# Reading a nanobody interface with an archaeal CoA transferase

Our target is a CoA transferase from Archaea: MPYRAFQAADGEVAIAVGSDAQWAKLVAALELTLPEDAEWSTNPSRVTDRVRVETCVAKAVAPLTRAEVEARLVGVPCAPVNRILEALDDAQAKATGARIETDGVPHVASPHRFHT

Our starting nanobody, numbered sequentially along its chain, is: QVQLQESGGGLVQAGGSLRLSCAASGSDFIFIIMGWYRQAPGKLRELVAAITIFGRTVYADSVKGRFTISRDNAKNTVYLQMNSLKAEDTAVYYCNAKLFPGGGEYDYWGQGTQVTVSS

Computed backbone of the complex, before any changes:
Amino acid sequence: MPYRAFQAADGEVAIAVGSDAQWAKLVAALELTLPEDAEWSTNPSRVTDRVRVETCVAKAVAPLTRAEVEARLVGVPCAPVNRILEALDDAQAKATGARIETDGVPHVASPHRFHT
Amino acid sequence: QVQLQESGGGLVQAGGSLRLSCAASGSDFIFIIMGWYRQAPGKLRELVAAITIFGRTVYADSVKGRFTISRDNAKNTVYLQMNSLKAEDTAVYYCNAKLFPGGGEYDYWGQGTQVTVSS
């Protein structure tokens, strides 16, 4: 953790920290000012102190645009929430509409593989 | 290197149930969207269901009320519970996972698992 939406200056951005290494990247990239007693180097320690961890990240994100957050968080999954929802809606439209997209370029001898 | 591994496919009688799982390995990224697609012989691949990191879901009309997608972010795993299976659900089911680095959109695909529904 964290893996949630945070309010940026121009809308919501999703941030998903999946490892302690990604947490360290986030701390450096957002220039977090950590409380003196913060021991957040491990996921269990961040979960134990969730409210303070999320508050710290939220304060750092709030003055930034979503594009600035994305540009800083290289190597940490991050995306504007509106883009995530647009991608989901587009996937649903393909499931219910007549339009069919194929990326089934043959990548191996099998004519029906979809790997790229 | 990211790898997606599907499991839980097989042969089942019409009206039966299966639960598909897809586990990601080779990366510590939590994927922003995970989903299931299927392809029947002679047909193009189609979306079955997708789920965001926040739990927002979409389903193909043909599976609504019968299939349920879920995910476990800590395990980087997506599931598809398939109930009330029909012959038309017979297909290879593929796991998909998405990230959005640098304003782009990247997809990762599994190798697929066969689901066969007999009447």

Every structure and every change in binding we discuss is computed rather than measured at the bench.

## 1. Asp28Glu

We begin with Asp28Glu in the binder's CDR1, a large predicted loss against the starting design, our reference. The aspartate hydrogen-bonds to the target's Ser19 and Gln22. Glutamate keeps the charge and adds a methylene, yet the binder can no longer be placed reliably. That suggests charge alone is not enough here.

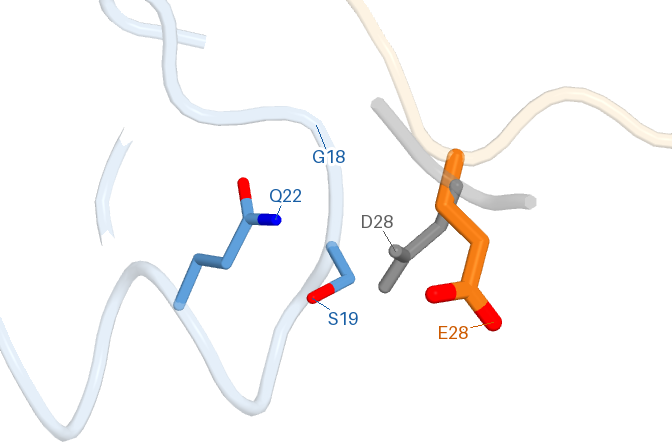
Asp28Glu, with the old side chain in gray, the new one in orange, and target residues Gly18, Ser19 and Gln22 in blue. Dashes in these pictures mark polar contacts in a single prediction; the text follows the consensus of the predictions, so the two can differ.

## 2. Phe29Met

Next door, Phe29Met makes a far poorer predicted binder. The phenylalanine rests against the target's Gln22 and Pro77, whereas the methionine design finds no convincing pose. Perhaps a flexible chain cannot supply the shape of the flat ring.

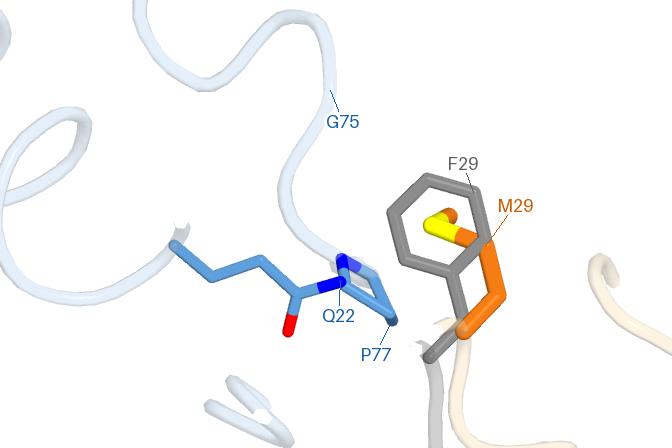
Phe29Met beside target residues Gln22, Gly75 and Pro77.

## 3. Ile32Pro/Ile33Leu

Now take a CDR1 pair, Ile32Pro/Ile33Leu, which brings a large predicted loss. Both isoleucines lie against the target's helical Ile84. Proline keeps that contact, but leucine moves to target Ala87 and Leu88. As the binder shifts, its Phe29, Phe54 and Leu99 lose contacts too. Either proline's backbone constraint or leucine's different branching could be responsible.

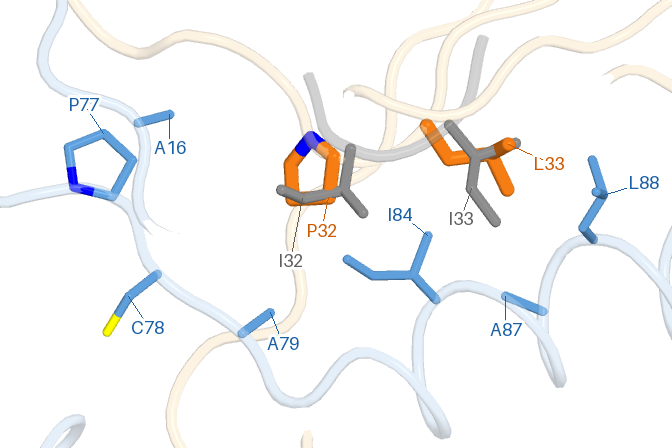
Ile32Pro/Ile33Leu with target residues including Ile84, Ala87 and Leu88.

## 4. Ile33Leu/Leu99Thr

With Ile33Leu/Leu99Thr, predicted binding falls sharply. Binder residue 33 trades the target's Ile84 for Ala87, and in CDR3 the smaller, polar threonine gives up leucine's contact with target Pro77. The pose moves, costing the binder's Asp28 and Phe29 some contacts. We cannot divide the blame between the mutations.

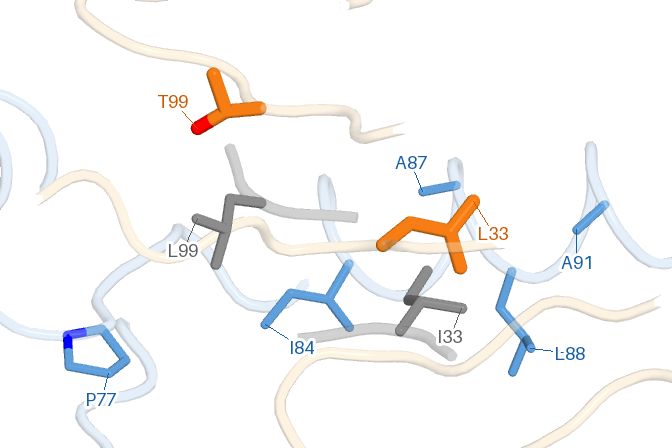
Ile33Leu/Leu99Thr among target residues Pro77, Ile84, Ala87, Leu88 and Ala91.

## 5. Ile51Tyr

In CDR2, Ile51Tyr gives a much poorer predicted binder. Notice that neither residue has a lasting contact with the target. Even so, the binder shifts, making some new contacts while losing others with target Tyr3, Pro77 and Ala87. The bulky ring may disturb the nanobody's own packing.

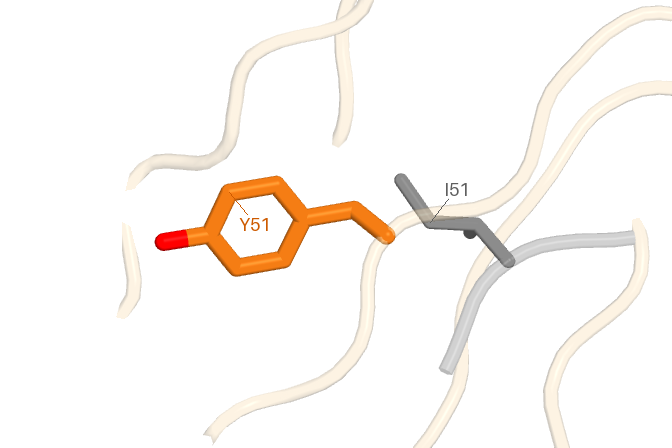
Ile51Tyr, with no target residue near enough to draw.

## 6. Asp28Ser

Back in CDR1, Asp28Ser produces a large predicted loss. Serine can form hydrogen bonds, but it is shorter than aspartate and uncharged, and no dependable pose emerges. Together with the glutamate result, this suggests that the site by target Ser19 and Gln22 prefers a carboxylate at aspartate's reach.

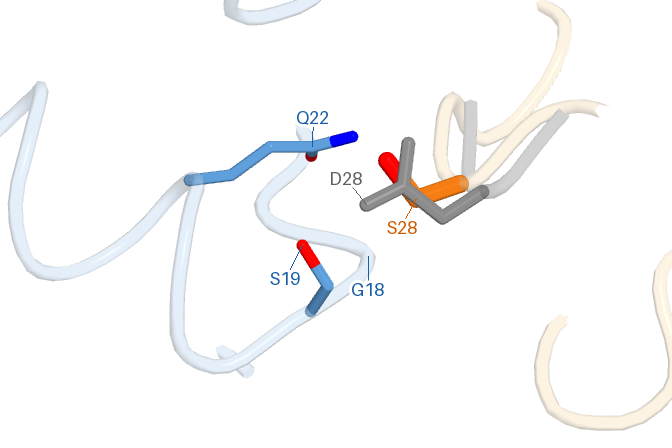
Asp28Ser laid onto the earlier design's pose, near target Gly18, Ser19 and Gln22.

## 7. Phe29Gln

The Phe29Gln design is a far poorer predicted binder. An amide replaces the ring that sits on target Gln22 and Pro77, and the binder's placement becomes uncertain. Like methionine, glutamine is long and flexible, so this position may dislike such chains whether oily or polar.

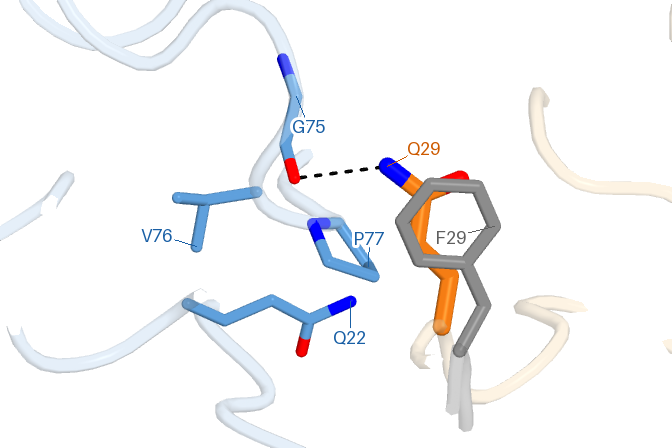
Phe29Gln alongside target Gln22, Gly75, Val76 and Pro77.

## 8. Thr52Tyr

Thr52Tyr, in CDR2, comes with a large predicted loss. The compact threonine nestles against Ile84 and Leu88 on the target's helix. With tyrosine we have no trustworthy pose to inspect, though a plausible reading is that the ring lacks room. Our reference is still the starting design.

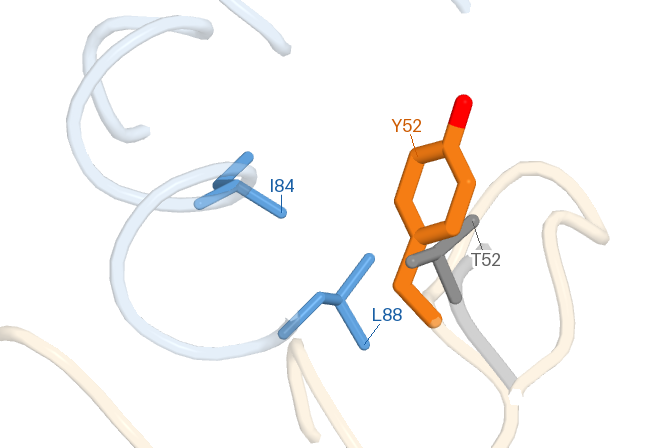
Thr52Tyr next to target Ile84 and Leu88.

## 9. Val58Lys/Gly102Asn

Val58Lys/Gly102Asn gives a predicted gain and becomes the reference. In CDR2, valine contacts target Leu88 and Gln92; lysine keeps Leu88, presumably through its hydrocarbon stem. In CDR3, asparagine just grazes target Glu70 and Ala71, where glycine has no regular partner.

The framework also resettles: binder Tyr37 reaches target Ala95, while binder Leu47 moves from that alanine to target Gln92. The gain could reflect this adjustment, and neither mutation can claim it alone.

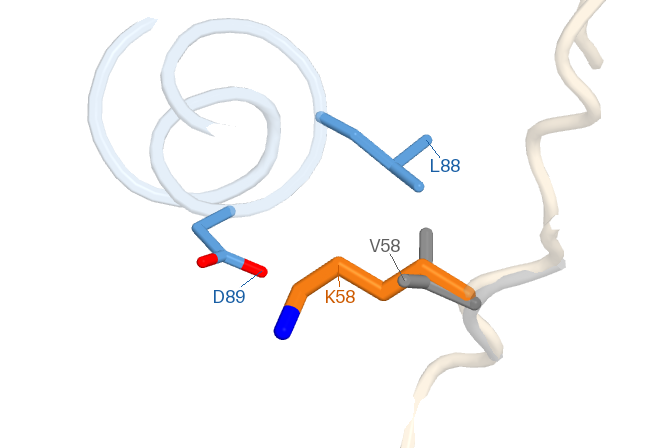
Val58Lys near target Leu88 and Asp89, with the old binder laid onto the new pose.

## 10. Asp28Thr/Lys58His

Against the new reference, Asp28Thr/Lys58His is a large predicted loss. It removes both the carboxylate facing target Ser19 and Gln22 and the lysine on target Leu88, leaving the pose unresolved. The single mutations of binder Asp28 make us suspect threonine, but histidine may contribute.

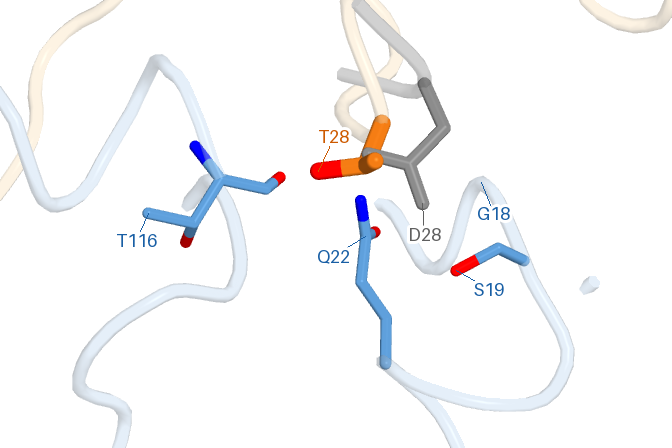
Asp28Thr laid onto the earlier design's pose, with target Gly18, Ser19, Gln22 and Thr116.

## 11. Phe29Asp/Lys98Ile

Phe29Asp/Lys98Ile makes a better predicted binder, and we carry both mutations forward. The short aspartate preserves phenylalanine's contact with target Pro77 and hydrogen-bonds to target Gln22, while binder Asp28 lets go of that glutamine in a shifted pose. In CDR3, Lys98 sits near the target's Lys94, positive against positive; isoleucine only brushes that residue and carries no charge.

So binder position 29 need not be aromatic, at least in this company. The new hydrogen bond, relief of repulsion, or both could explain the gain.

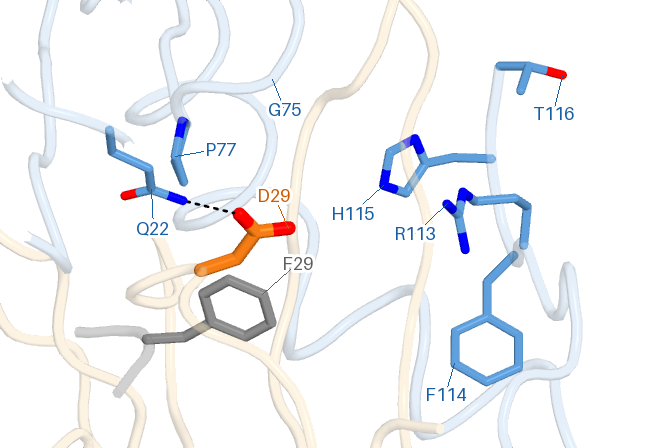
Phe29Asp with target residues including Gln22, Gly75 and Pro77.

## 12. Gly104Glu/Tyr106Glu

Gly104Glu/Tyr106Glu, in CDR3, leaves predicted binding about level, so the reference stands. You might expect an acid to pair with the target's Arg83. But binder Glu104 only skims it, whereas glycine hydrogen-bonds to it through the backbone. Binder residue 106 has no stable target contact in either form.

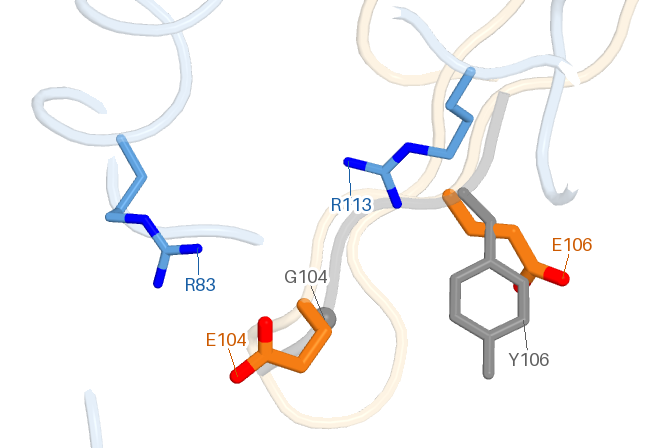
Gly104Glu/Tyr106Glu with target Arg83 and Arg113.

## 13. Tyr106Ser

On its own, Tyr106Ser causes a large predicted loss. Neither side chain steadily engages the target. Elsewhere, binder Phe54 leaves target Ala14, and binder Tyr37 gains a hydrogen bond to the backbone of target Ala91. These contacts do not explain such a drop, especially as the previous design tolerates losing this tyrosine.

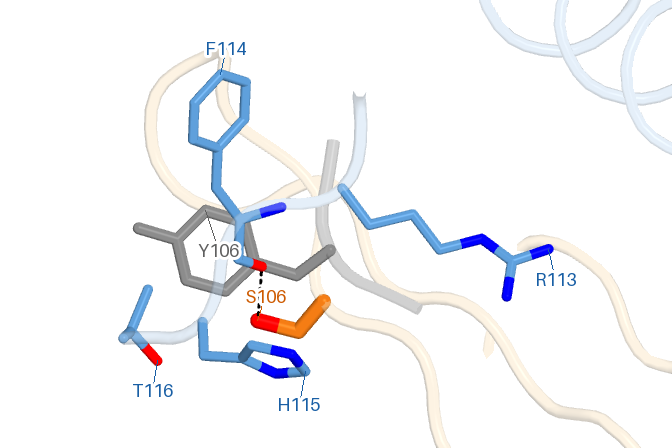
Tyr106Ser with target Arg113, Phe114, His115 and Thr116.

## 14. Ile33Trp/Leu99Ile

From Ile33Trp/Leu99Ile we get a much poorer predicted binder. Binder Ile33 touches target Ile84 and Ala87, but tryptophan lands farther along, on Leu88, Ala91, Gln92 and Ala95, in a different pose altogether. Binder residue 99 also loses target Pro77. The indole may be too big for the original seat, although the altered branching at 99 could matter too.

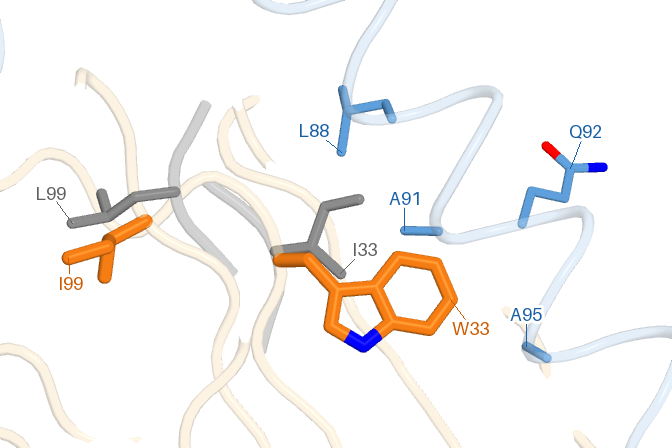
Ile33Trp/Leu99Ile with target Leu88, Ala91, Gln92 and Ala95, the old binder laid onto the new pose.

## 15. Phe54Leu/Asp107His

Phe54Leu/Asp107His makes essentially no difference to predicted binding, and we keep the reference. In CDR2, phenylalanine covers the target's hydrophobic Ala14, Val81, Ile84 and Leu85. Leucine, in a shifted pose, holds target Ala14 and Val81 and picks up Arg4 and Ala5. In CDR3, histidine forfeits aspartate's salt bridge to target Lys94. Both changes may be tolerated, or their effects may cancel.

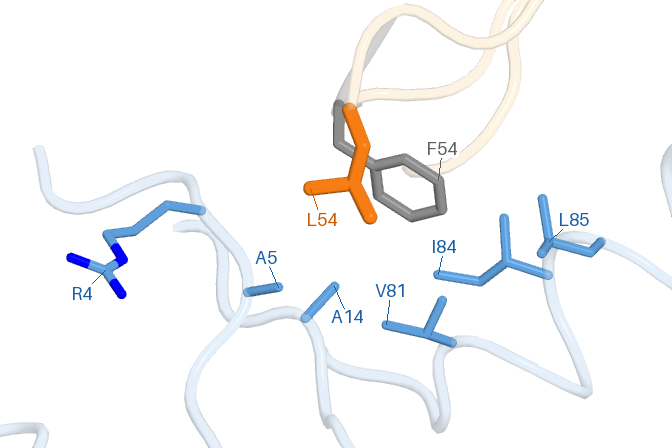
Phe54Leu among target Arg4, Ala5, Ala14, Val81, Ile84 and Leu85.

## 16. Ile33Met/Lys58Arg

For Ile33Met/Lys58Arg, the predicted loss is large. The arginine looks attractive: it stays on target Leu88 and adds a salt bridge to target Asp89, plus a hydrogen bond to that residue's backbone. Methionine, however, exchanges target Ile84 for Leu88 while keeping Ala87.

Each replacement of binder Ile33 we have seen abandons target Ile84, hinting that this fit matters more than added polar contacts. Each also comes with another mutation, so this remains an inference.

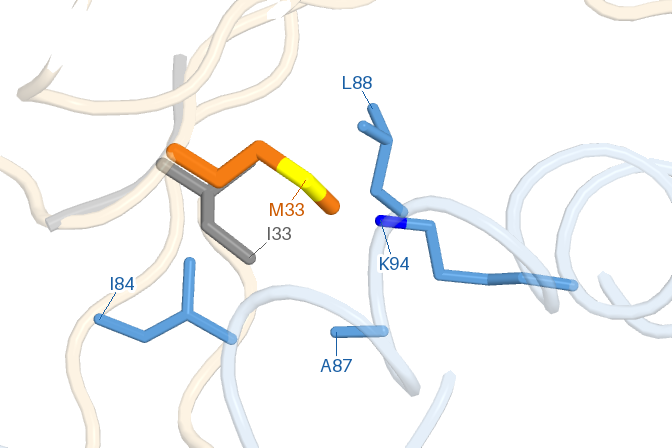
Ile33Met beside target Ile84, Ala87, Leu88 and Lys94.

## 17. Asp28Thr/Ile98Pro

Asp28Thr/Ile98Pro yields a far poorer predicted binder. We lose the aspartate bonded to target Ser19, and proline replaces an isoleucine lightly touching target Lys94. Proline might also distort the base of CDR3, but without a credible pose we cannot trace either effect.

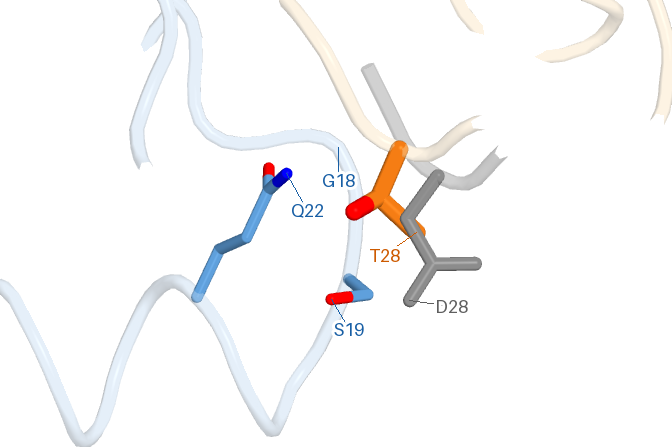
Asp28Thr laid onto the earlier design's pose, beside target Gly18, Ser19 and Gln22.

## 18. Asp28Thr/Asp29Phe

Asp28Thr/Asp29Phe, which restores the original phenylalanine, is a large predicted loss. Threonine does not hold on to target Ser19. Phenylalanine merely brushes target Gly75, in place of aspartate's contacts with Gln22 and Pro77. Binder Ile30, Ile32 and Ile53 lose packing too, so the acidic pair may help position its hydrophobic neighbors.

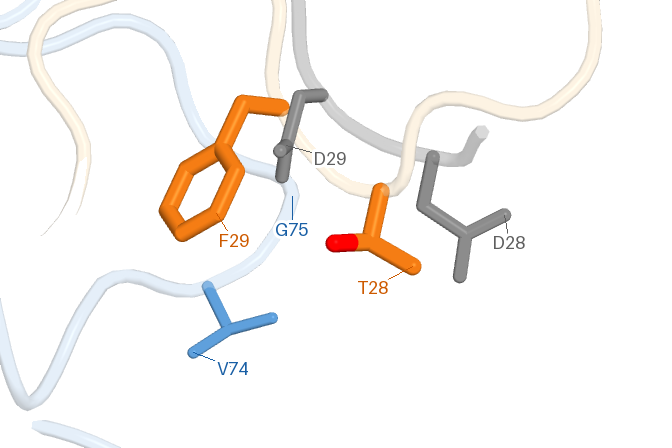
Asp28Thr/Asp29Phe near target Val74 and Gly75, with the old binder laid onto the new pose.

## 19. Pro101Leu

Pro101Leu, in CDR3, delivers a predicted gain, and we keep it. Proline makes no consistent target contact, while leucine lies along the target's loop at Gly75, Val76 and Pro77. Other contacts rearrange: binder Ile32 moves from target Pro77 to Cys78, binder Ile33 adds target Leu88, and binder Asp28 loses its hydrogen bond to target Ser19.

Here we can credit a single mutation. It probably helps by covering nonpolar surface, though freeing the backbone from proline may contribute.

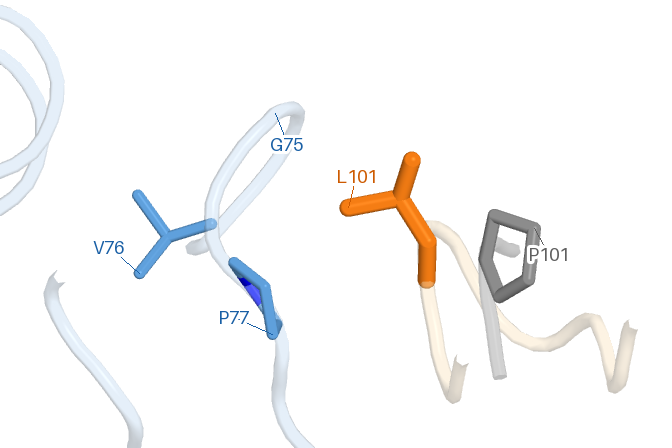
Pro101Leu against target Gly75, Val76 and Pro77.

## The resulting design

The best design overall carries Phe29Asp/Val58Lys/Lys98Ile/Pro101Leu/Gly102Asn. It is a far better predicted binder than the start, with a confidently modelled interface.

Here is its sequence: QVQLQESGGGLVQAGGSLRLSCAASGSDDIFIIMGWYRQAPGKLRELVAAITIFGRTKYADSVKGRFTISRDNAKNTVYLQMNSLKAEDTAVYYCNAILFLNGGEYDYWGQGTQVTVSS

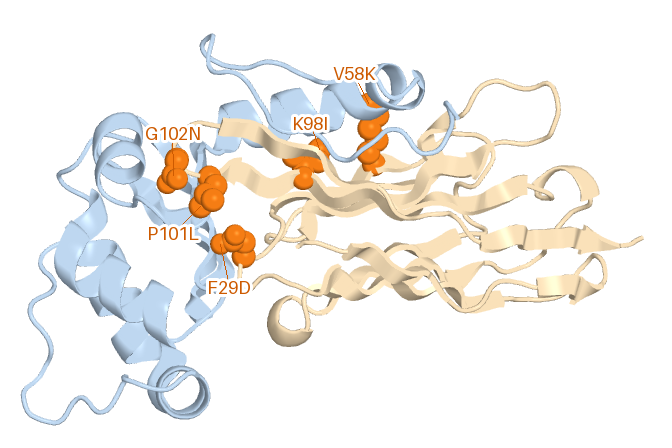
The whole final complex, with the target in pale blue, the binder in pale orange, and side chains that differ from the start as orange spheres.

## What this target wants from a binder

The predictions favor a closely fitted, largely hydrophobic center. Binder Ile32, Ile33, Thr52, Phe54 and Phe100 gather around the target's Ile84, with binder Ile30 on target Tyr3 and Ala16. Compact, branched side chains appear to suit 32, 33 and 52, while 54 accepts leucine in one paired design.

Around that center, they favor leucines at binder positions 99 and 101 against the target's Pro77 loop, and aspartate at 28 beside target Ser19, even though its hydrogen bonds do not persist. Binder Asp29 with an uncharged residue at 98 is favored as a pair, as is Lys58 with Asn102. The framework participates too, with binder Tyr37, Arg45, Leu47 and Trp109 meeting the target's helix from Ala91 to Ala95.

Finally, the predictions argue against replacing binder Asp28, against long flexible chains at 29, bulky rings at 51 or 52, and serine at 106. More tentatively, they discourage changing Ile33 or putting a positive charge at 98. Judge the whole pose, because a new salt bridge can accompany a large predicted loss, and so can a mutation with no direct target contact.